Side-chain substitutions in a minibinder against a bacterial UspA domain-containing protein

The target is a bacterial UspA domain-containing protein.

Target sequence: MKILVGFDGSNVSKAAIALAERHAAAFKAELIIAHSMVGGPEVPRKDFQIAENNLEHEKNRLLDKNVPCESILSVRGLQSGEDLVKLAEENEVDEIIIGVRRRSKVGKLLFGSTAQYVILTASCPVISVK

Starting binder sequence: MLFTVTLYAILEDGKFEALMNQKVIIPSFDGALYAVDEMLPKLQSEIKRSKAKKFRLEIKDENGKVLRGTTVDKGEADDLRERFGLPQ

Structure prediction before any mutation:
């Protein structure tokens, strides 16, 4: 079993990794933690360095717990949701776990554009974590 | 295009131990060189922290073919940009 986790260093994405970690223990799954950066090859240096550091930190933490894990930093010019769906297809993952930030405007629940795209278009199960 | 950036420690028996391993999806090899340049401070820090005396930095394609690689001694960590041939 292979699980793709969308990760950007935010608290909700860390919660997504925590859920993925529990699923890996329960199902003997391997994890792919992926950060998709908008902007392609012109991503600002600081943003790339932060993304790489966050990915490596989480990958090493998971490996230290004997959770099979690899990380992918994707800078190919796709919007993040589109990129995550493509990564899921390319890696033939069994599920996608993403963090979603709840936004309340006059009683309406709003998702970011990344979460909306992944939930609506992925061909595998998607689990969102608040 | 999928690239893998790996920093190896070269152990005394000649075997390699991966200190850092990062897959990057980016449109071109020049983009992969940019990615290594962005990782450079961390790569240098890992070399300086390691107890090993020799290190190897590689970019591989999706098939594992080494597209660029260089071997450095621990004392050459600050010269890694030049030795790897990164853009100015």
């Amino acid at each position: 079993m292979k699980i793709l986790v969308g990760f950007d260093g935010s608290n909700v994405s860390k919660a997504a990794i925590a859920l993925a970690e529990r699923h890996a223990a329960a199902f003997k799954a391997e994890l792919i933690i992926a950060h998709s950066m908008v902007g392609g090859p012109e991503v600002p240096r600081k943003d790339f360095q932060i993304a790489e550091n966050n990915l490596e930190h989480e990958k090493n933490r998971l490996l230290d717990k004997n959770v099979p894990c690899e990380s992918i930093l994707s800078v190919r010019g796709l919007q993040s949701g589109e990129d995550l769906v493509k990564l899921a297809e390319e890696n033939e993952v069994d599920e996608i776990i993403i963090g979603v930030r709840r936004r309340s405007k006059v009683g309406k629940l709003l998702f970011g554009s990344t979460a909306q795209y992944v939930i609506l278009t992925a061909s595998c199960p998607v689990i969102s974590v608040k | 295009m999928l690239f893998t950036v790996t920093l190896y420690a070269i152990l005394e028996d000649g075997k390699f131990e991966a200190l850092m391993n990062q897959k990057v999806i980016i449109p071109s090899f020049d983009g992969a060189l940019y990615a290594v340049d962005e990782m450079l401070p961390k790569l240098q820090s890992e070399i300086k922290r390691s107890k090993a005396k020799k290190f190897r930095l590689e970019i591989k394609d999706e098939n594992g073919k080494v597209l660029r690689g260089t071997t450095v001694d621990k004392g050459e960590a600050d010269d890694l940009r030049e030795r790897f041939g990164l853009p100015q």

Nothing here was measured experimentally; all structures and binding effects are computational predictions.

1. As a result of I26->V in the binder, predicted affinity holds. I26 lies in the binder's second strand and rests against target V75. Valine is one carbon smaller but is also branched and nonpolar, and it keeps this contact, which suggests that the extra carbon adds little. The starting design remains the incumbent, the design against which the next variant is judged.

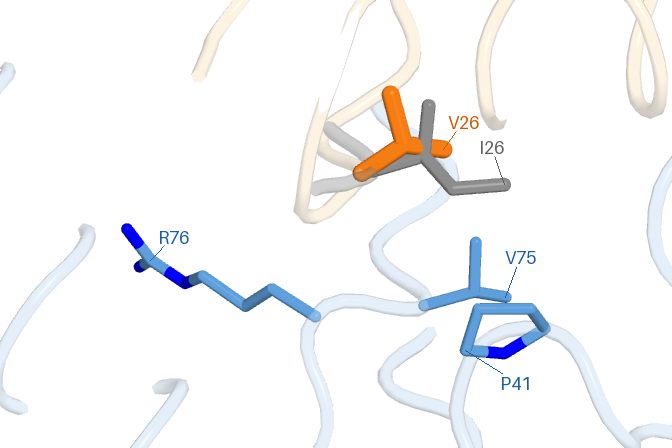
I26->V near target P41, V75 and R76, with the old side chain in gray, the new one in orange and target residues in blue. Each close-up shows one of several predicted models, with close polar atoms joined by dashes; the description keeps to bonds found in a majority of the models.

2. The variant with I25->E and K42->T probably binds the target worse. Binder I25 pairs its backbone with target L73 and V75 and packs against I72, S74 and R76. K42, in the binder's first helix, forms salt bridges with target E52 and E56 and a hydrogen bond with N53. The variant has no reliable modelled placement. Either a charge at a packed position or the loss of the salt bridges could be responsible.

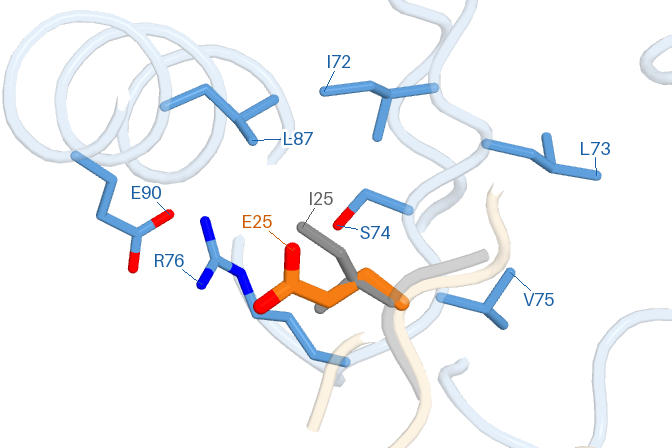
I25->E, overlaid on the incumbent's pose, with target I72, L73, S74, V75, R76, L87 and E90.

3. Upon P27->W and A35->I, the complex is predicted to form less readily. In the incumbent, loop residue P27 touches target P41 and R76, while helix residue A35 touches target F48. Both replacements add bulk, but the variant's position on the target is uncertain, so neither can be singled out.

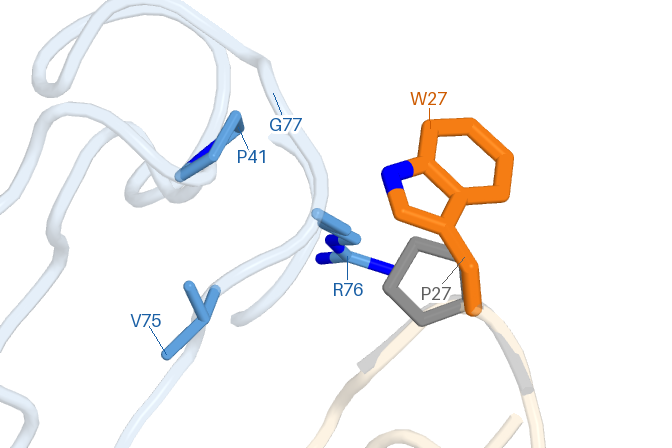
P27->W beside target P41, V75, R76 and G77.

4. Following Q22->I, the target is expected to be bound less well than by the incumbent. Q22, on the binder's second strand, hydrogen bonds with target S71, including its backbone. An isoleucine side chain cannot form hydrogen bonds, which may be why no convincing bound arrangement emerges.

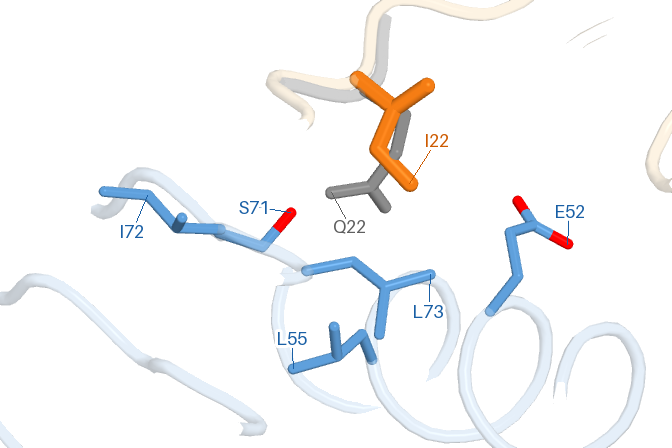
Q22->I among target E52, L55, S71, I72 and L73.

5. Per the model, A35->F probably enhances recognition of the target greatly. From the binder helix, alanine reaches only target F48, whereas phenylalanine reaches both F48 and L73. Binder M20 gains contact with target E52, and binder Y34 with target P41 and F48, although binder P27 loses target P41. The ring plausibly fills a nonpolar space between the target's helix and strand. This variant becomes the incumbent.

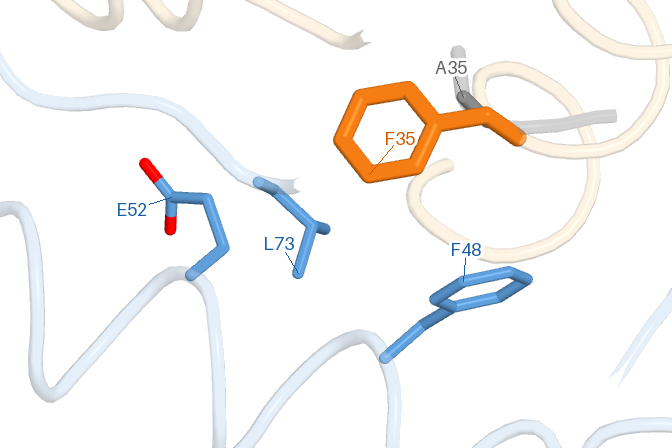
A35->F beside target F48, E52 and L73.

6. With I26->V and P41->A, predicted affinity is diminished versus the incumbent. Binder position 26 only grazes target V75 with either side chain. The binder's own P41, in the helix, lightly touches target R45 and Q49, and alanine brushes only Q49. Since I26->V is neutral in the starting design, suspicion falls on the loss of proline, but these faint contacts do not explain the result.

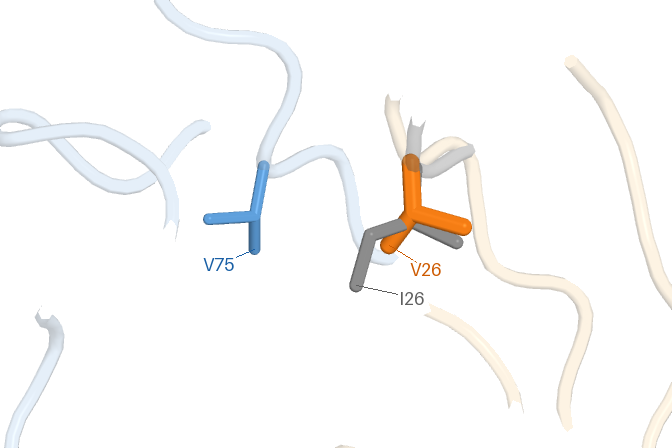
I26->V next to target V75.

7. As a result of K23->E and M39->E, predicted affinity decreases sharply. Binder K23 forms a salt bridge with target E70, lies against I72 and pairs its backbone with L73. Binder M39 packs from the helix against target F48, Q49 and E52. The variant cannot be placed with confidence. Each substitution would put a negative charge beside a target glutamate, so repulsion is a likely cause at either site.

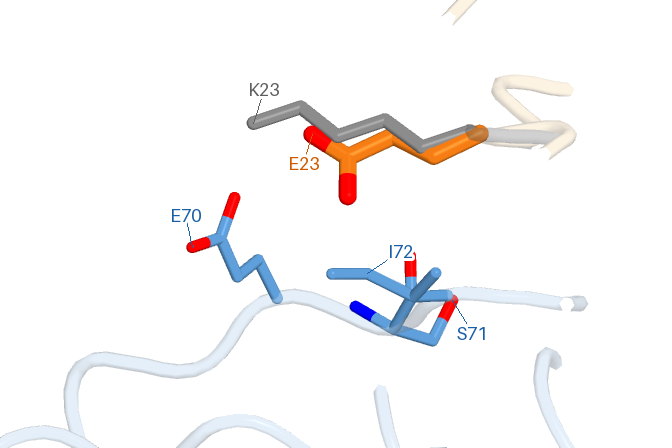
K23->E, overlaid on the incumbent's pose, with target E70, S71 and I72.

8. The V24->W variant is predicted to bind the target far worse. V24, in the binder strand, makes only glancing contact with target L73. Tryptophan reaches target F48 and hydrogen bonds to E52, but binder Q22 then trades its hydrogen bonds with target S71 for bonds with E52 and E56, and binder M20 loses target E52. The large ring appears to win its contacts by disturbing those of its neighbors.

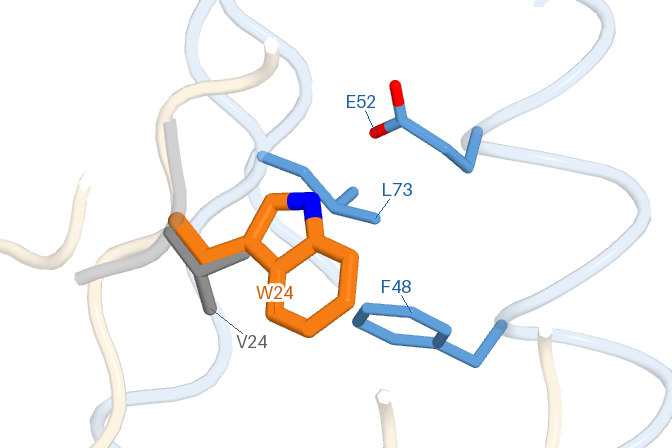
V24->W beside target F48, E52 and L73.

9. Upon L40->R, the modelled complex forms about as readily. Neither side chain at this helix position keeps a consistent contact with the target, which probably explains the tolerance. Binder E46 and R81 no longer sit close to the like charges of target E56 and R45, respectively, but no clear benefit follows. The incumbent keeps L40.

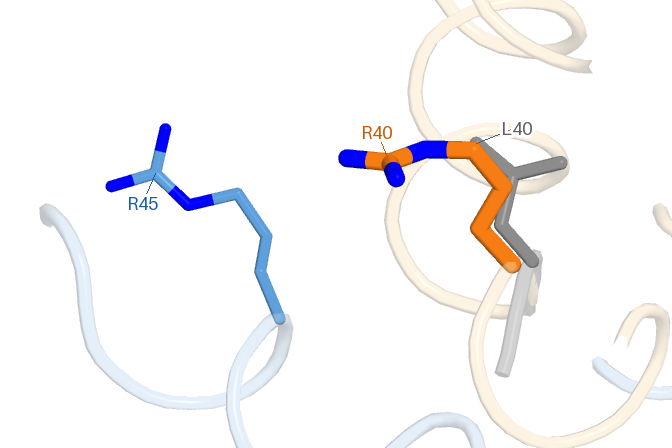
L40->R with target R45.

10. Following N21->S and M39->R, the target is expected to be bound far less well than by the incumbent. Binder strand position 21 keeps its backbone hydrogen bond to target K59. Arginine at 39 gains a salt bridge with target E52 but gives up methionine's packing against F48 and Q49, and binder M20, Q22 and K42 all stop packing against E52. The new charge pair seems a poor exchange for that close fit, though the two substitutions are not separated here.

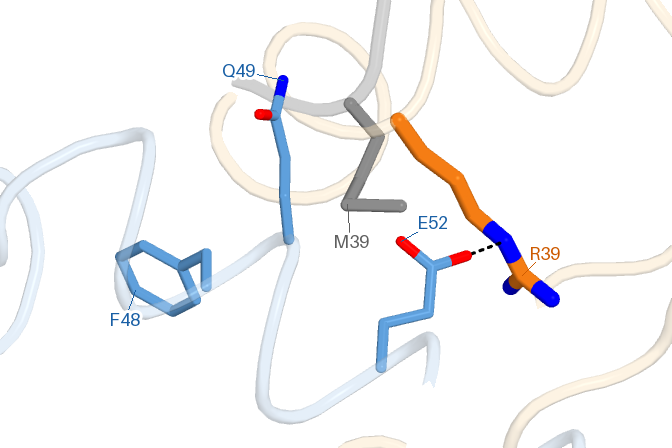
M39->R beside target F48, Q49 and E52.

11. Per the model, I25->P probably impairs recognition of the target severely. No dependable bound structure is obtained. Proline lacks the backbone amide hydrogen and fits poorly in a regular strand, so it likely disrupts the pairing with target L73 and V75. It also removes the side chain that lies against target I72, S74 and R76.

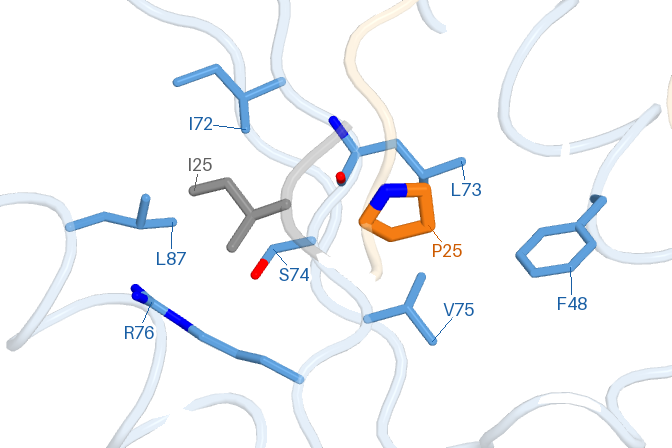
I25->P, overlaid on the incumbent's pose, with target F48, I72, L73, S74, V75, R76 and L87.

12. With binder P41->D, computed affinity falls below that of the incumbent. Aspartate keeps a marginal contact with target Q49 and loses the one with R45, forming no salt bridge despite its charge. These contacts explain little. Alanine here also accompanies a decline, so proline may help set the local shape of the helix.

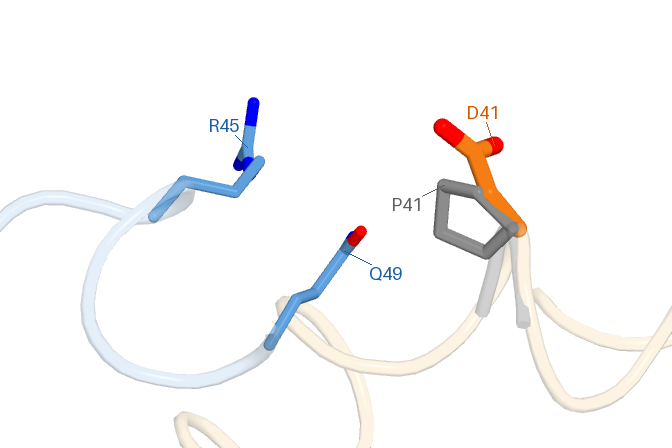
Binder P41->D near target R45 and Q49.

13. As a result of N21->E, predicted affinity decreases. The backbone hydrogen bond to target K59 persists, but the glutamate makes no salt bridge with that lysine. Elsewhere, binder Y34 loses contact with target P41. Added negative charge may be unwelcome on a target face rich in glutamates, although the local contacts show no clear cause.

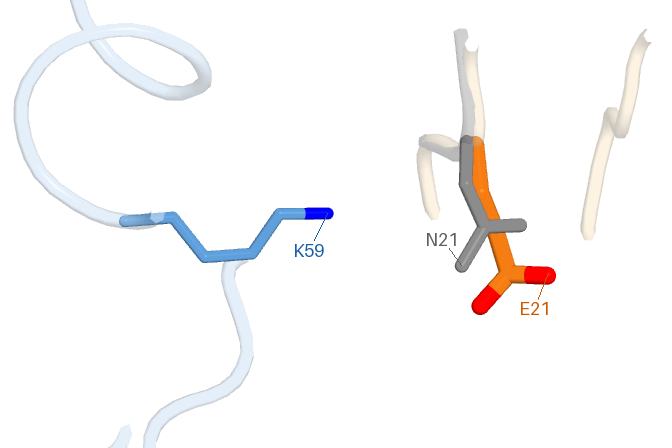
N21->E next to target K59.

14. The variant with K23->L and I26->S is predicted to bind the target far worse, and its position on the target is unresolved. Leucine cannot replace lysine's salt bridge to target E70, and serine offers little nonpolar surface to target V75. Either change could loosen the binder strand.

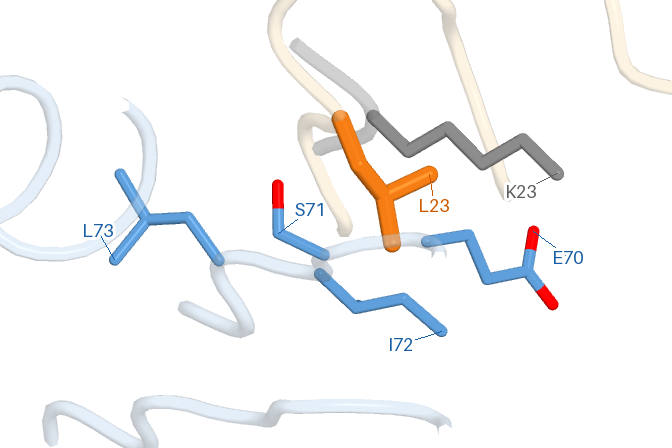
K23->L, overlaid on the incumbent's pose, with target E70, S71, I72 and L73.

15. Upon E38->A, the complex is predicted to form more readily. This helix position loses its salt bridge with target R45 but still packs against R45 and F48 and keeps its backbone hydrogen bond to Q49. Binder D37 now pairs with target R45, as it does in the starting design, and binder F35 gains contact with target E52. The glutamate thus seems dispensable, and a smaller residue may let the helix settle better. This variant, carrying F35 and A38, becomes the incumbent.

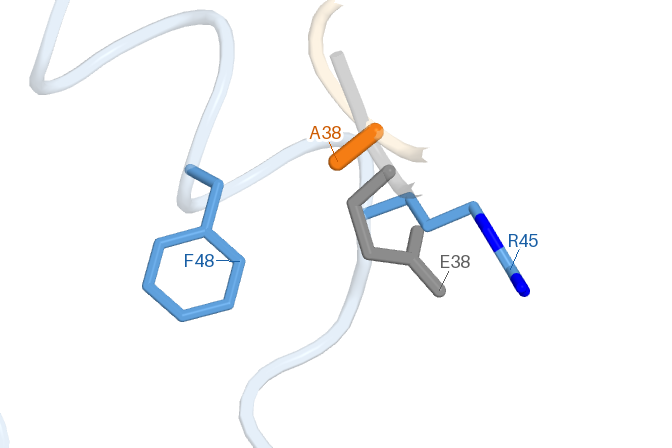
E38->A beside target R45 and F48.

16. Following A38->I, the target is expected to be bound less well than by the incumbent. Isoleucine retains alanine's contacts and adds packing against target Q49, but binder Y34 loses its hydrogen bond to the backbone of target V43. The branched side chain may nudge the helix out of place, and it also favors helical structure less than alanine does.

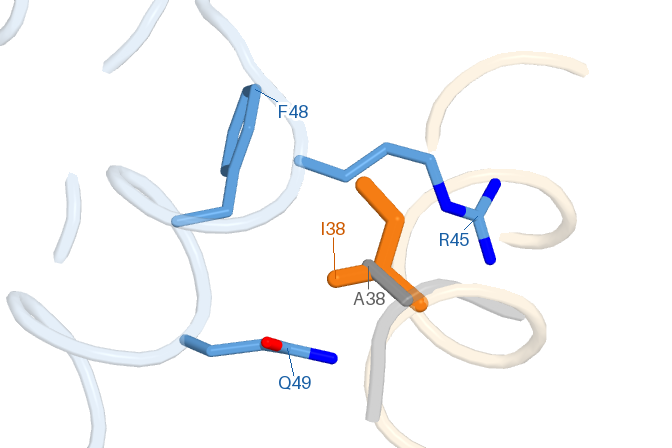
A38->I beside target R45, F48 and Q49.

17. Per the model, N21->E with F35->P probably impairs recognition of the target greatly. Binder position 21 keeps its backbone bond to target K59. Proline at 35 touches target F48 but no longer E52 or L73, and it may distort the helix. Binder Y34 loses its bond to target V43, binder M20 loses target E52, and packing shifts around binder A38 and K42. N21->E alone gives a smaller decline in an earlier design, so the proline likely adds to the damage.

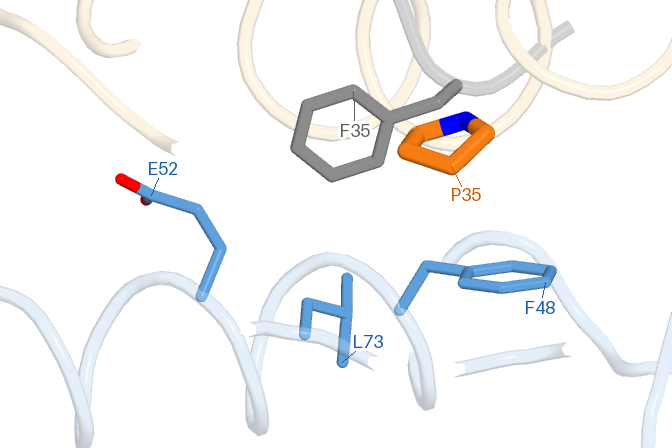
F35->P beside target F48, E52 and L73.

18. With N21->S and E46->K, predicted affinity is improved over the incumbent. Serine preserves the backbone hydrogen bond to target K59. In the binder helix, E46 sits near the like charge of target E56, and lysine turns that encounter into a salt bridge. Binder M39 also picks up contact with target F48. The charge reversal offers a plausible explanation, but neither substitution is tested alone. Both are carried forward.

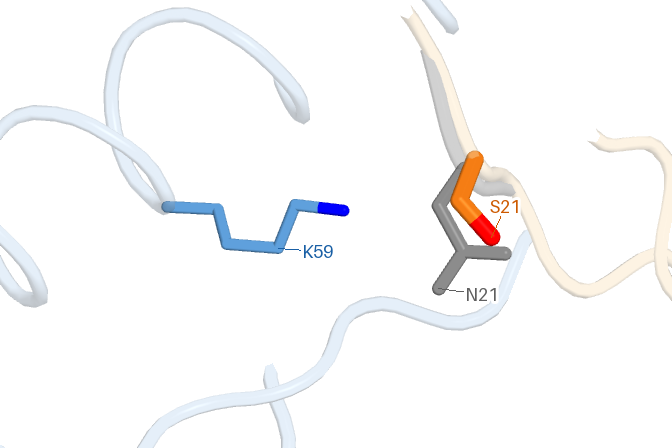
N21->S next to target K59.

The best design overall is variant 18, which combines N21->S, A35->F, E38->A and E46->K. It is predicted to bind far better than the starting design, and its interface is modelled with confidence.

Final binder sequence: MLFTVTLYAILEDGKFEALMSQKVIIPSFDGALYFVDAMLPKLQSKIKRSKAKKFRLEIKDENGKVLRGTTVDKGEADDLRERFGLPQ

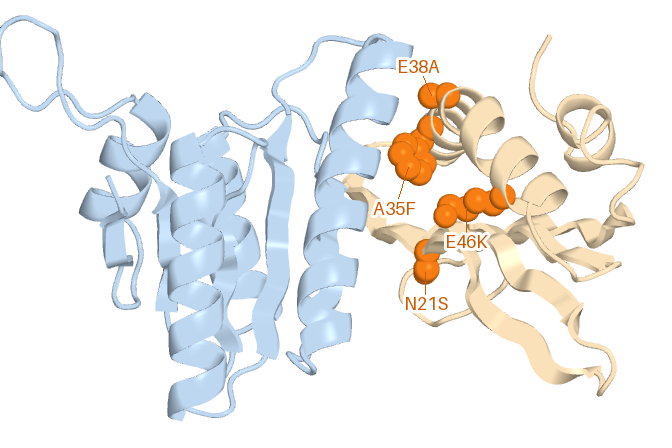
The whole final complex, with the target in pale blue, the binder in pale orange and side chains that differ from the start as orange spheres.

Against this target, the predictions favor a binder that pairs a strand with target L73 and V75 and lays a helix against the target's helix from R45 to E56. On the binder strand, they favor Q22 for hydrogen bonding to target S71, a positive K23 opposite target E70, a nonpolar, strand-forming I25, and isoleucine or valine at 26. Binder position 21 bonds through its backbone, and a neutral side chain there fares better than glutamate.

On the binder helix, the predictions favor an aromatic ring at 35 to span target F48 and L73, a small residue at 38, and a flexible, nonpolar M39. They also favor keeping the hydrogen bond from binder Y34 to target V43. Charges are best matched to their neighbors, with binder D37 facing target R45, and binder K42 and K46 facing the acidic patch at target E52 and E56.

The predictions argue against proline at binder position 25, bulky replacements at 24 or 38, isoleucine at 22, and replacing binder P41. Less directly, because the evidence comes from paired substitutions, they also disfavor proline at 35, a charge at 25 or 39, and the loss of lysine at 23 or 42.